Biochemist: Which surface of the target does the binder cover?

Structural biologist: The target is a pentapeptide repeat-containing protein from Chloroflexota, and the nanobody lies across its N-terminal segment and a row of neighbouring loops. All structures and binding outcomes here are computed, not measured.

Biochemist: Both chains are numbered sequentially, with no antibody scheme.

The target is: MTTVLITACGPNYDAINGCEIDAKTKCPKVDLSEAVLIEANLSQGDLSGANLSQTDLSGANLIYTDLREANLTDANLTGADLMGADLRDANLTRTNLTGAGYNKFTQFPEGFDVKEAGMSWNGGTAAK

The starting nanobody is: QVQLQESGGGLVQAGGSLRLSCTASGRSFRILENGWFRQAPGKDREFVAAIDWIRGRTDNAGSVKGRFTISRDNAKNTVYLQMNSLKPEDTAVYYCAAFATDLENLDEFSYYWGQGTQVTVSS

Predicted complex (target, then binder):
Amino acid sequence: MTTVLITACGPNYDAINGCEIDAKTKCPKVDLSEAVLIEANLSQGDLSGANLSQTDLSGANLIYTDLREANLTDANLTGADLMGADLRDANLTRTNLTGAGYNKFTQFPEGFDVKEAGMSWNGGTAAK
Amino acid sequence: QVQLQESGGGLVQAGGSLRLSCTASGRSFRILENGWFRQAPGKDREFVAAIDWIRGRTDNAGSVKGRFTISRDNAKNTVYLQMNSLKPEDTAVYYCAAFATDLENLDEFSYYWGQGTQVTVSS
Repeated sequence: MTTVLITACGPNYDAINGCEIDAKTKCPKVDLSEAVLIEANLSQGDLSGANLSQTDLSGANLIYTDLREANLTDANLTGADLMGADLRDANLTRTNLTGAGYNKFTQFPEGFDVKEAGMSWNGGTAAK
Repeated sequence: QVQLQESGGGLVQAGGSLRLSCTASGRSFRILENGWFRQAPGKDREFVAAIDWIRGRTDNAGSVKGRFTISRDNAKNTVYLQMNSLKPEDTAVYYCAAFATDLENLDEFSYYWGQGTQVTVSS
């Protein structure tokens, strides 16, 4: 028996514009621009179409988060965990993804280059 | 905690087929991904196939593409690996893996591994 312990403990945040900042949140198209959400747990959430421009999501847990069509322009996602996240059609202009984790099921906008963005592969026991 | 049990391994002639099963059991869990890996004696463990439970997407290693198919049965918490057109180089111990979250603590994500099942393909 082998366990990889991915612990997503982080600070609790008050709701922003009616969006609970928590796992499995349902906040499509919400405006979270410029929010400070360092280490927030948004795993398995629906943030499709959200405005996340200039948001600080450094270290955030975004595992299996729906970010399709989200605006992440100028957002800080350094060290965020994006395993299984769906970023299709997201705007990643000037998004800082340095050290952000991804795996084979993370989906990116067409033409996105994870190596150029400095992202870190995390494929379970093959995550080297 | 999730326990994974593989079954369906055995001895088969080259060109034959086998179907491996991996059943997850435990309380208060949700599987996000399943995968199959294999390890031949003296070799590193290698990826074979994976399935994303949320969107149903699959991925196969190039060496098995077109021959192996991963699938799942949600009601049984079971993932399958259908292995067709088997070759002697497919001989290995096959391991099931799962990436899962605890439904009572959605902050926790863990990988789990089965004990493995032997597949032997004779010439």

Trial 1 is L106D in CDR3, where the leucine rests on target A23 and K24. Is it true that this leaves predicted binding unaffected?

Structural biologist: Yes, essentially. The aspartate gives up that packing and only grazes target N41, so the leucine seems to contribute little. The start remains the incumbent, our best design so far.

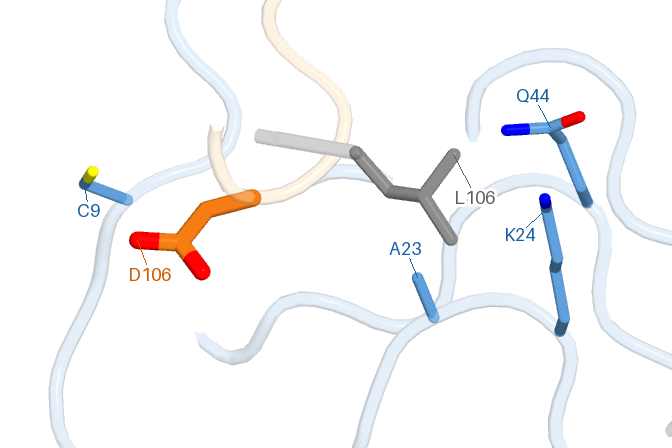
L106D near target A23 and K24, with the old side chain gray, the new one orange and target residues blue. Throughout, dashed lines are the polar contacts of just the one model drawn; the discussion ignores those that don't recur across predictions.

Biochemist: Trial 2 is F99Y. This CDR3 phenylalanine packs against target I63 and M83. Which way does predicted affinity move?

Structural biologist: Sharply downward, with no reliable pose. That patch is hydrophobic, and the added hydroxyl probably lacks room or a hydrogen-bond partner.

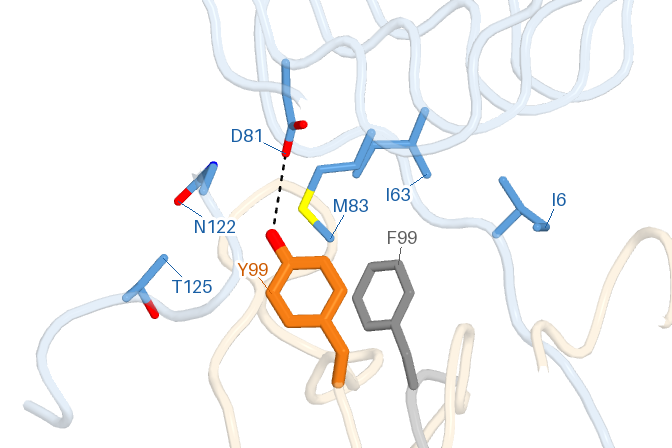
F99Y with target I63 and M83.

Biochemist: Trial 3 combines R55Y, F109H and Y111I. R55, in CDR2, lies on target Y64 and hydrogen-bonds to the backbone of target G84 and F105. In CDR3, F109 contacts target I6, S43 and I63, Y111 contacts target M83 and G124, and both pair with the N-terminal backbone. Might this variant bind more poorly?

Structural biologist: Yes, far poorer binding is expected, and the pose is uncertain. Losing the arginine's hydrogen bonds or either ring's packing could be responsible.

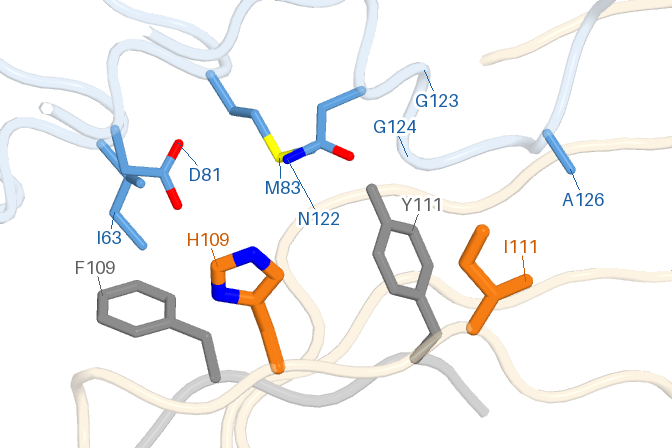
Y111I and F109H with target I63, M83 and G124.

Biochemist: Trial 4 pairs F99Q, on the hydrophobic patch, with Y112L, whose CDR3 tyrosine skims target T2 and T3. Tighter or looser than the incumbent?

Structural biologist: Much looser in the prediction, without a trustworthy pose. I suspect the polar glutamine at 99, though it isn't isolated.

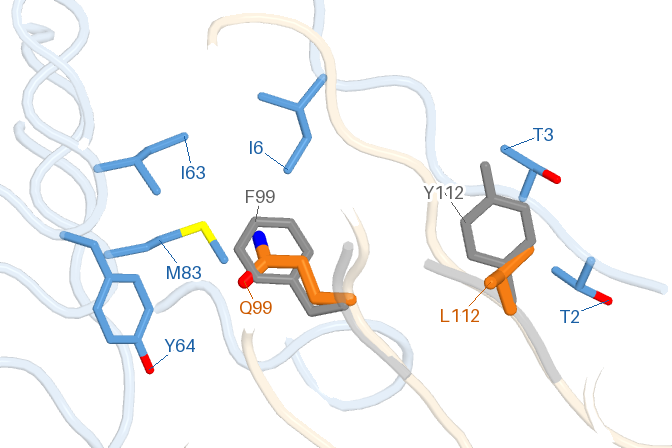
F99Q and Y112L laid onto the earlier pose, with target T2, T3, I63 and M83.

Biochemist: Trial 5 brings R57F, D107G and S110Y. R57, in CDR2, packs against target F105 and Q107, hydrogen-bonding to the latter. In CDR3, D107 hydrogen-bonds to target A8 and N41, while S110 brushes target T3 to L5. Is predicted binding unaffected?

Structural biologist: No, it rises, and this becomes the incumbent. F57 keeps the packing, G107 makes only glancing contact, and Y110 settles on target T3 and L5. Binder R55 also gains a salt bridge to target D86. A ring may suit target F105, and glycine may relax CDR3, but the credit is shared.

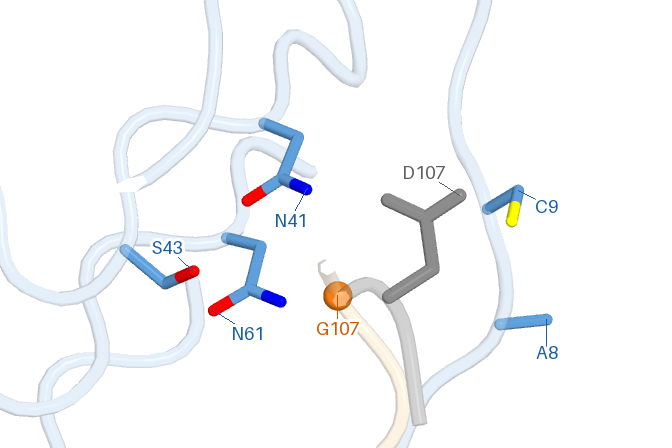
D107G with target A8, N41 and N61.

Biochemist: Trial 6 is F109G. That ring now lies against target S43, Q44 and I63, and its backbone bonds to target I6. Where does affinity go?

Structural biologist: Steeply down, by the prediction. Glycine holds no lasting contact, and new contacts from binder L32 and L106 don't compensate. The ring probably anchors this stretch of CDR3.

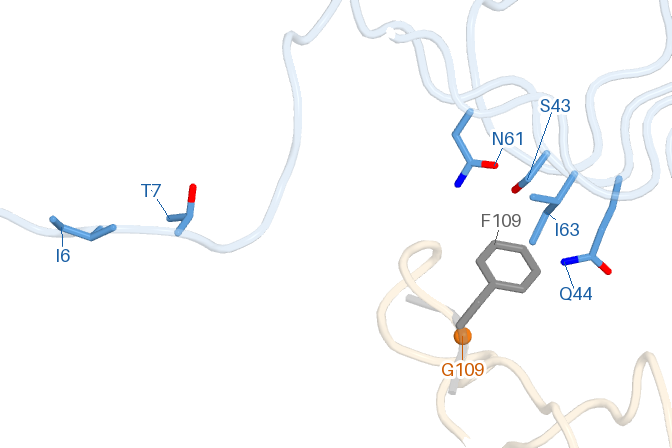
F109G with target I6, S43, Q44 and I63.

Biochemist: Trial 7 applies L106D to the current incumbent, whose leucine touches target A23. Might it bind more poorly?

Structural biologist: No, similar binding is expected, so the leucine stays. The aspartate packs against target A23 and K24 and forms a salt bridge with the lysine. Perhaps shedding water costs what the charge pair gains.

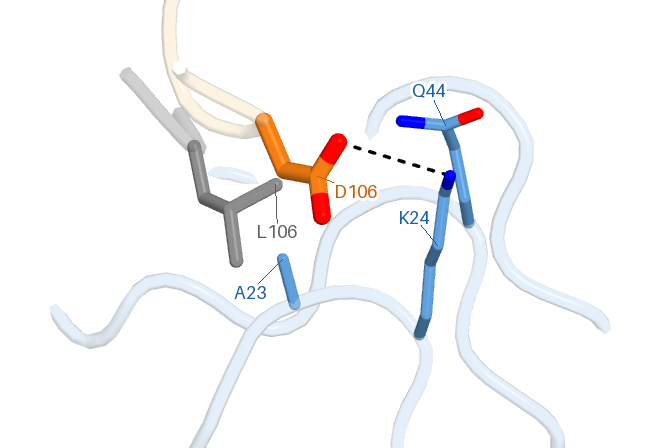
L106D with target A23 and K24.

Biochemist: Trial 8 combines L106D with G107N, replacing the leucine on target A23 and the lightly touching glycine. Tighter or looser?

Structural biologist: Neither, in the model, and the incumbent stands. The salt bridge forms again, and N107 hydrogen-bonds to target T7, A8 and N41. Binder F109 loses its packing on target Q44, so this may just trade contacts.

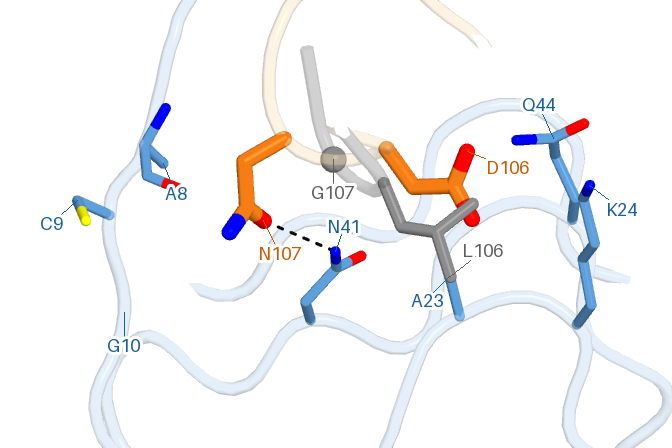
G107N and L106D with target A8, K24 and N41.

Biochemist: Trial 9 has R30N, T101A and G107N. R30, in CDR1, sits near the like-charged target K24, T101, in CDR3, grazes target Q44, and G107 has little contact. Is it true that predicted binding is unchanged?

Structural biologist: Essentially, yes, so none is kept. N30 hydrogen-bonds to target Q44, A101 still grazes it, and N107 bonds to target A8 and N41, while binder I54 leaves target Y64. Extra polar contacts along this edge seem to buy little.

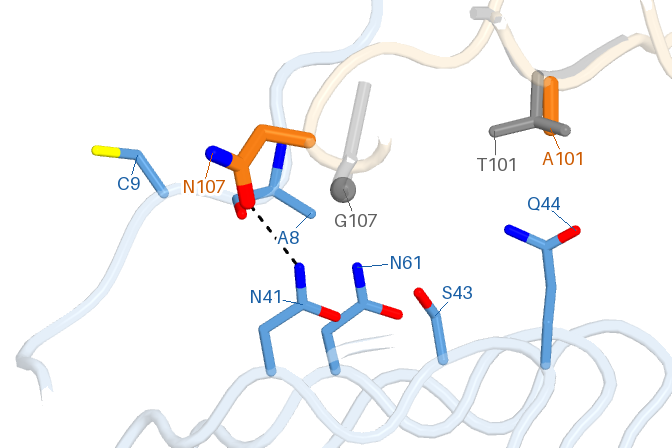
G107N and T101A with target A8, N41 and Q44.

Biochemist: Trial 10 is L32W with D52Y. L32, in CDR1, and D52, in CDR2, both press on target Y64, and D52 also on target F105. Which direction does affinity take?

Structural biologist: A large drop is predicted, with no dependable pose. One or both bulky rings probably crowd target Y64.

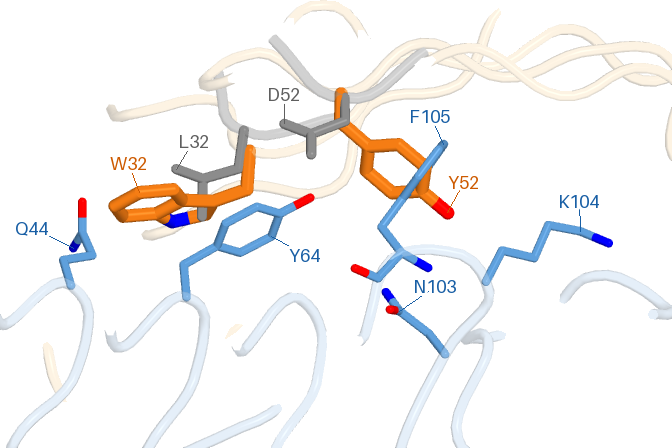
L32W and D52Y laid onto the earlier pose, with target Y64 and F105.

Biochemist: Trial 11 is R55M with Y111I. R55 has its salt bridge and hydrogen bonds to the target backbone, and Y111 packs against target I6, M83 and G124. Should we expect poorer binding?

Structural biologist: Yes, far poorer, and the model cannot place it confidently. Methionine cannot make those polar bonds, and isoleucine lacks the ring's reach. As in trial 3, the positions change together, so I can't separate them.

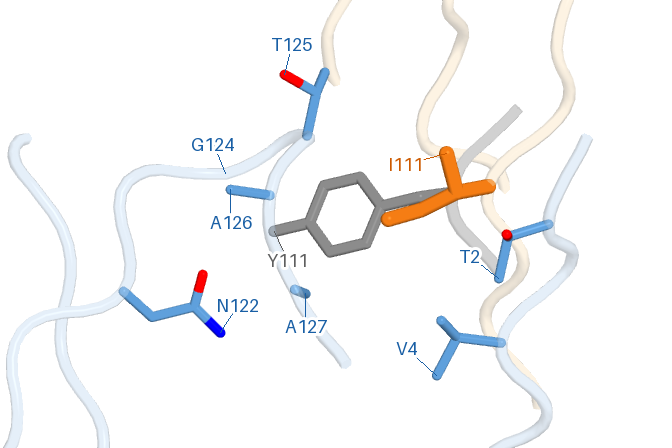
Y111I with target V4, G124 and T125.

Biochemist: Trial 12 is F99V with Y110L. F99 now covers target I63, Y64 and M83, and Y110 lies on target T3 and L5. Tighter or looser?

Structural biologist: Predicted to be much looser, with the pose unresolved. Valine is hydrophobic but may be too short to fill the space at 99, although Y110L could contribute.

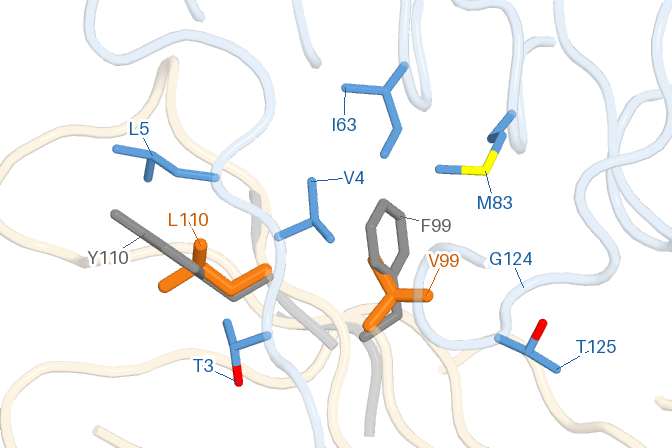
F99V and Y110L with target T3, L5, I63 and M83.

Biochemist: Trial 13 is W53L, at a CDR2 residue with no persistent target contact. Does that leave binding unaffected?

Structural biologist: No, predicted binding rises, making this the incumbent. The leucine has no persistent contact either, and binder D59 loses a salt bridge to target K104. The contacts don't explain the gain.

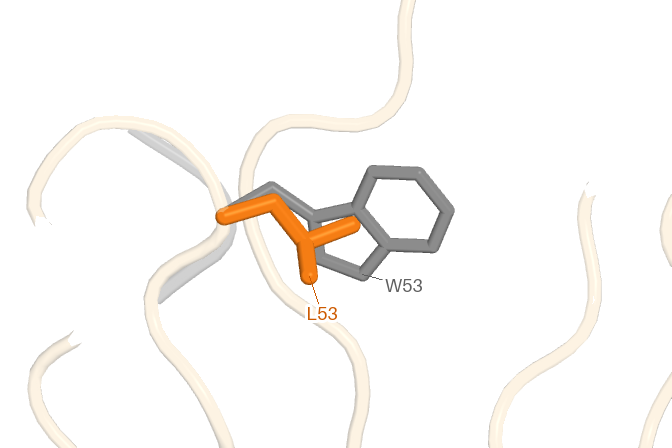
W53L, with no target residue close enough to be drawn.

Biochemist: Trial 14 is T101A with Y110S. The threonine grazes target Q44, and the tyrosine packs against target T3. Which way does predicted affinity move?

Structural biologist: Upward, and both are carried forward. A101 and the restored S110 touch only lightly, while binder G107 gains a backbone hydrogen bond to target N61. Smaller side chains may let CDR3 seat better, though neither mutation is isolated. The tyrosine from trial 5 appears dispensable here.

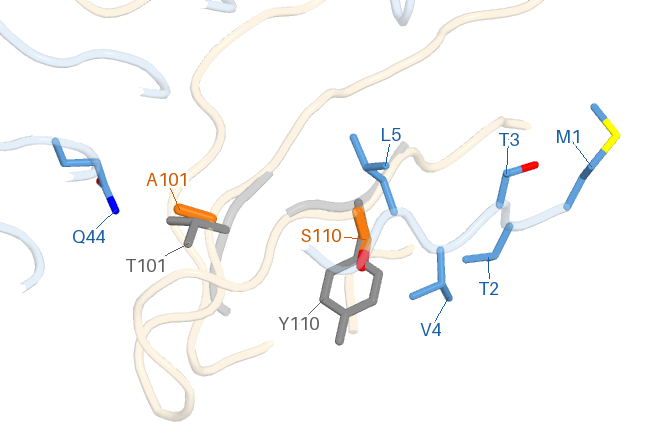
Y110S and T101A with target T3, L5 and Q44.

Biochemist: Trial 15 is E33N with G35R, both in CDR1. E33 hydrogen-bonds to target Y64 and N103 and packs against target F105, while G35 has no regular contact. Might it bind more poorly?

Structural biologist: Yes, much poorer binding is expected, with no convincing pose. Asparagine may fall short of the glutamate's partners, or arginine may not fit where glycine sits.

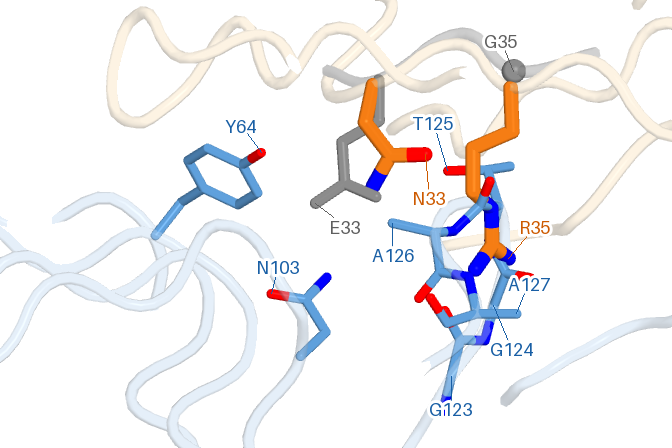
E33N and G35R laid onto the earlier pose, with target Y64, N103 and T125.

Biochemist: Trial 16 is F99T with G107T, changing the ring on the hydrophobic patch and the glycine bonded to target N61. Tighter or looser?

Structural biologist: Far looser in the prediction, again without a secure pose. Position 107 accepts asparagine, so I mainly suspect F99T, though a branched residue at 107 might also interfere.

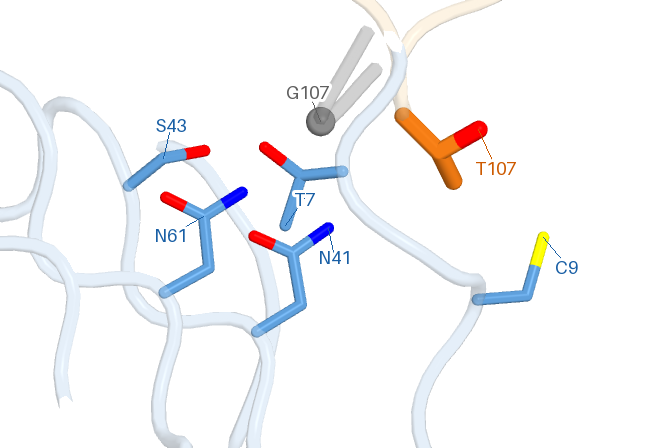
G107T with target T7, N41 and N61.

Biochemist: Which design is best overall?

Structural biologist: The one from trial 14, carrying W53L, R57F, T101A and D107G. Its interface is confidently modelled, and it is predicted to bind far better than the start.

Its sequence is: QVQLQESGGGLVQAGGSLRLSCTASGRSFRILENGWFRQAPGKDREFVAAIDLIRGFTDNAGSVKGRFTISRDNAKNTVYLQMNSLKPEDTAVYYCAAFAADLENLGEFSYYWGQGTQVTVSS

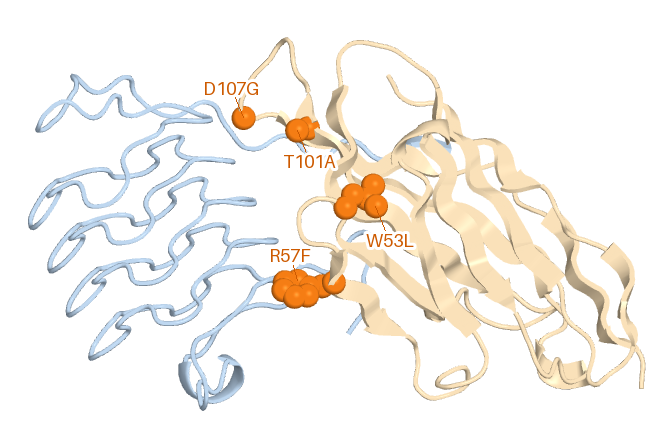
The final complex, with the target pale blue, the binder pale orange and side chains differing from the start as orange spheres.

Biochemist: What does this target want from a binder?

Structural biologist: The predictions favor phenylalanine at binder positions 99 and 109, covering target I63 and its neighbours. The evidence is clearest there, since a single substitution at either causes a large predicted loss. From combined mutations, they also favor keeping Y111 against target M83, E33 bonded to target Y64 and N103, and R55 bridging to target D86.

The best design also puts F57 on target F105, leucine at 53, and small residues at 101, 107 and 110. Avoid shrinking or adding polarity to the anchoring rings, or adding bulk around target Y64. Extra salt bridges and hydrogen bonds near target K24 and N41 bring no clear predicted gain.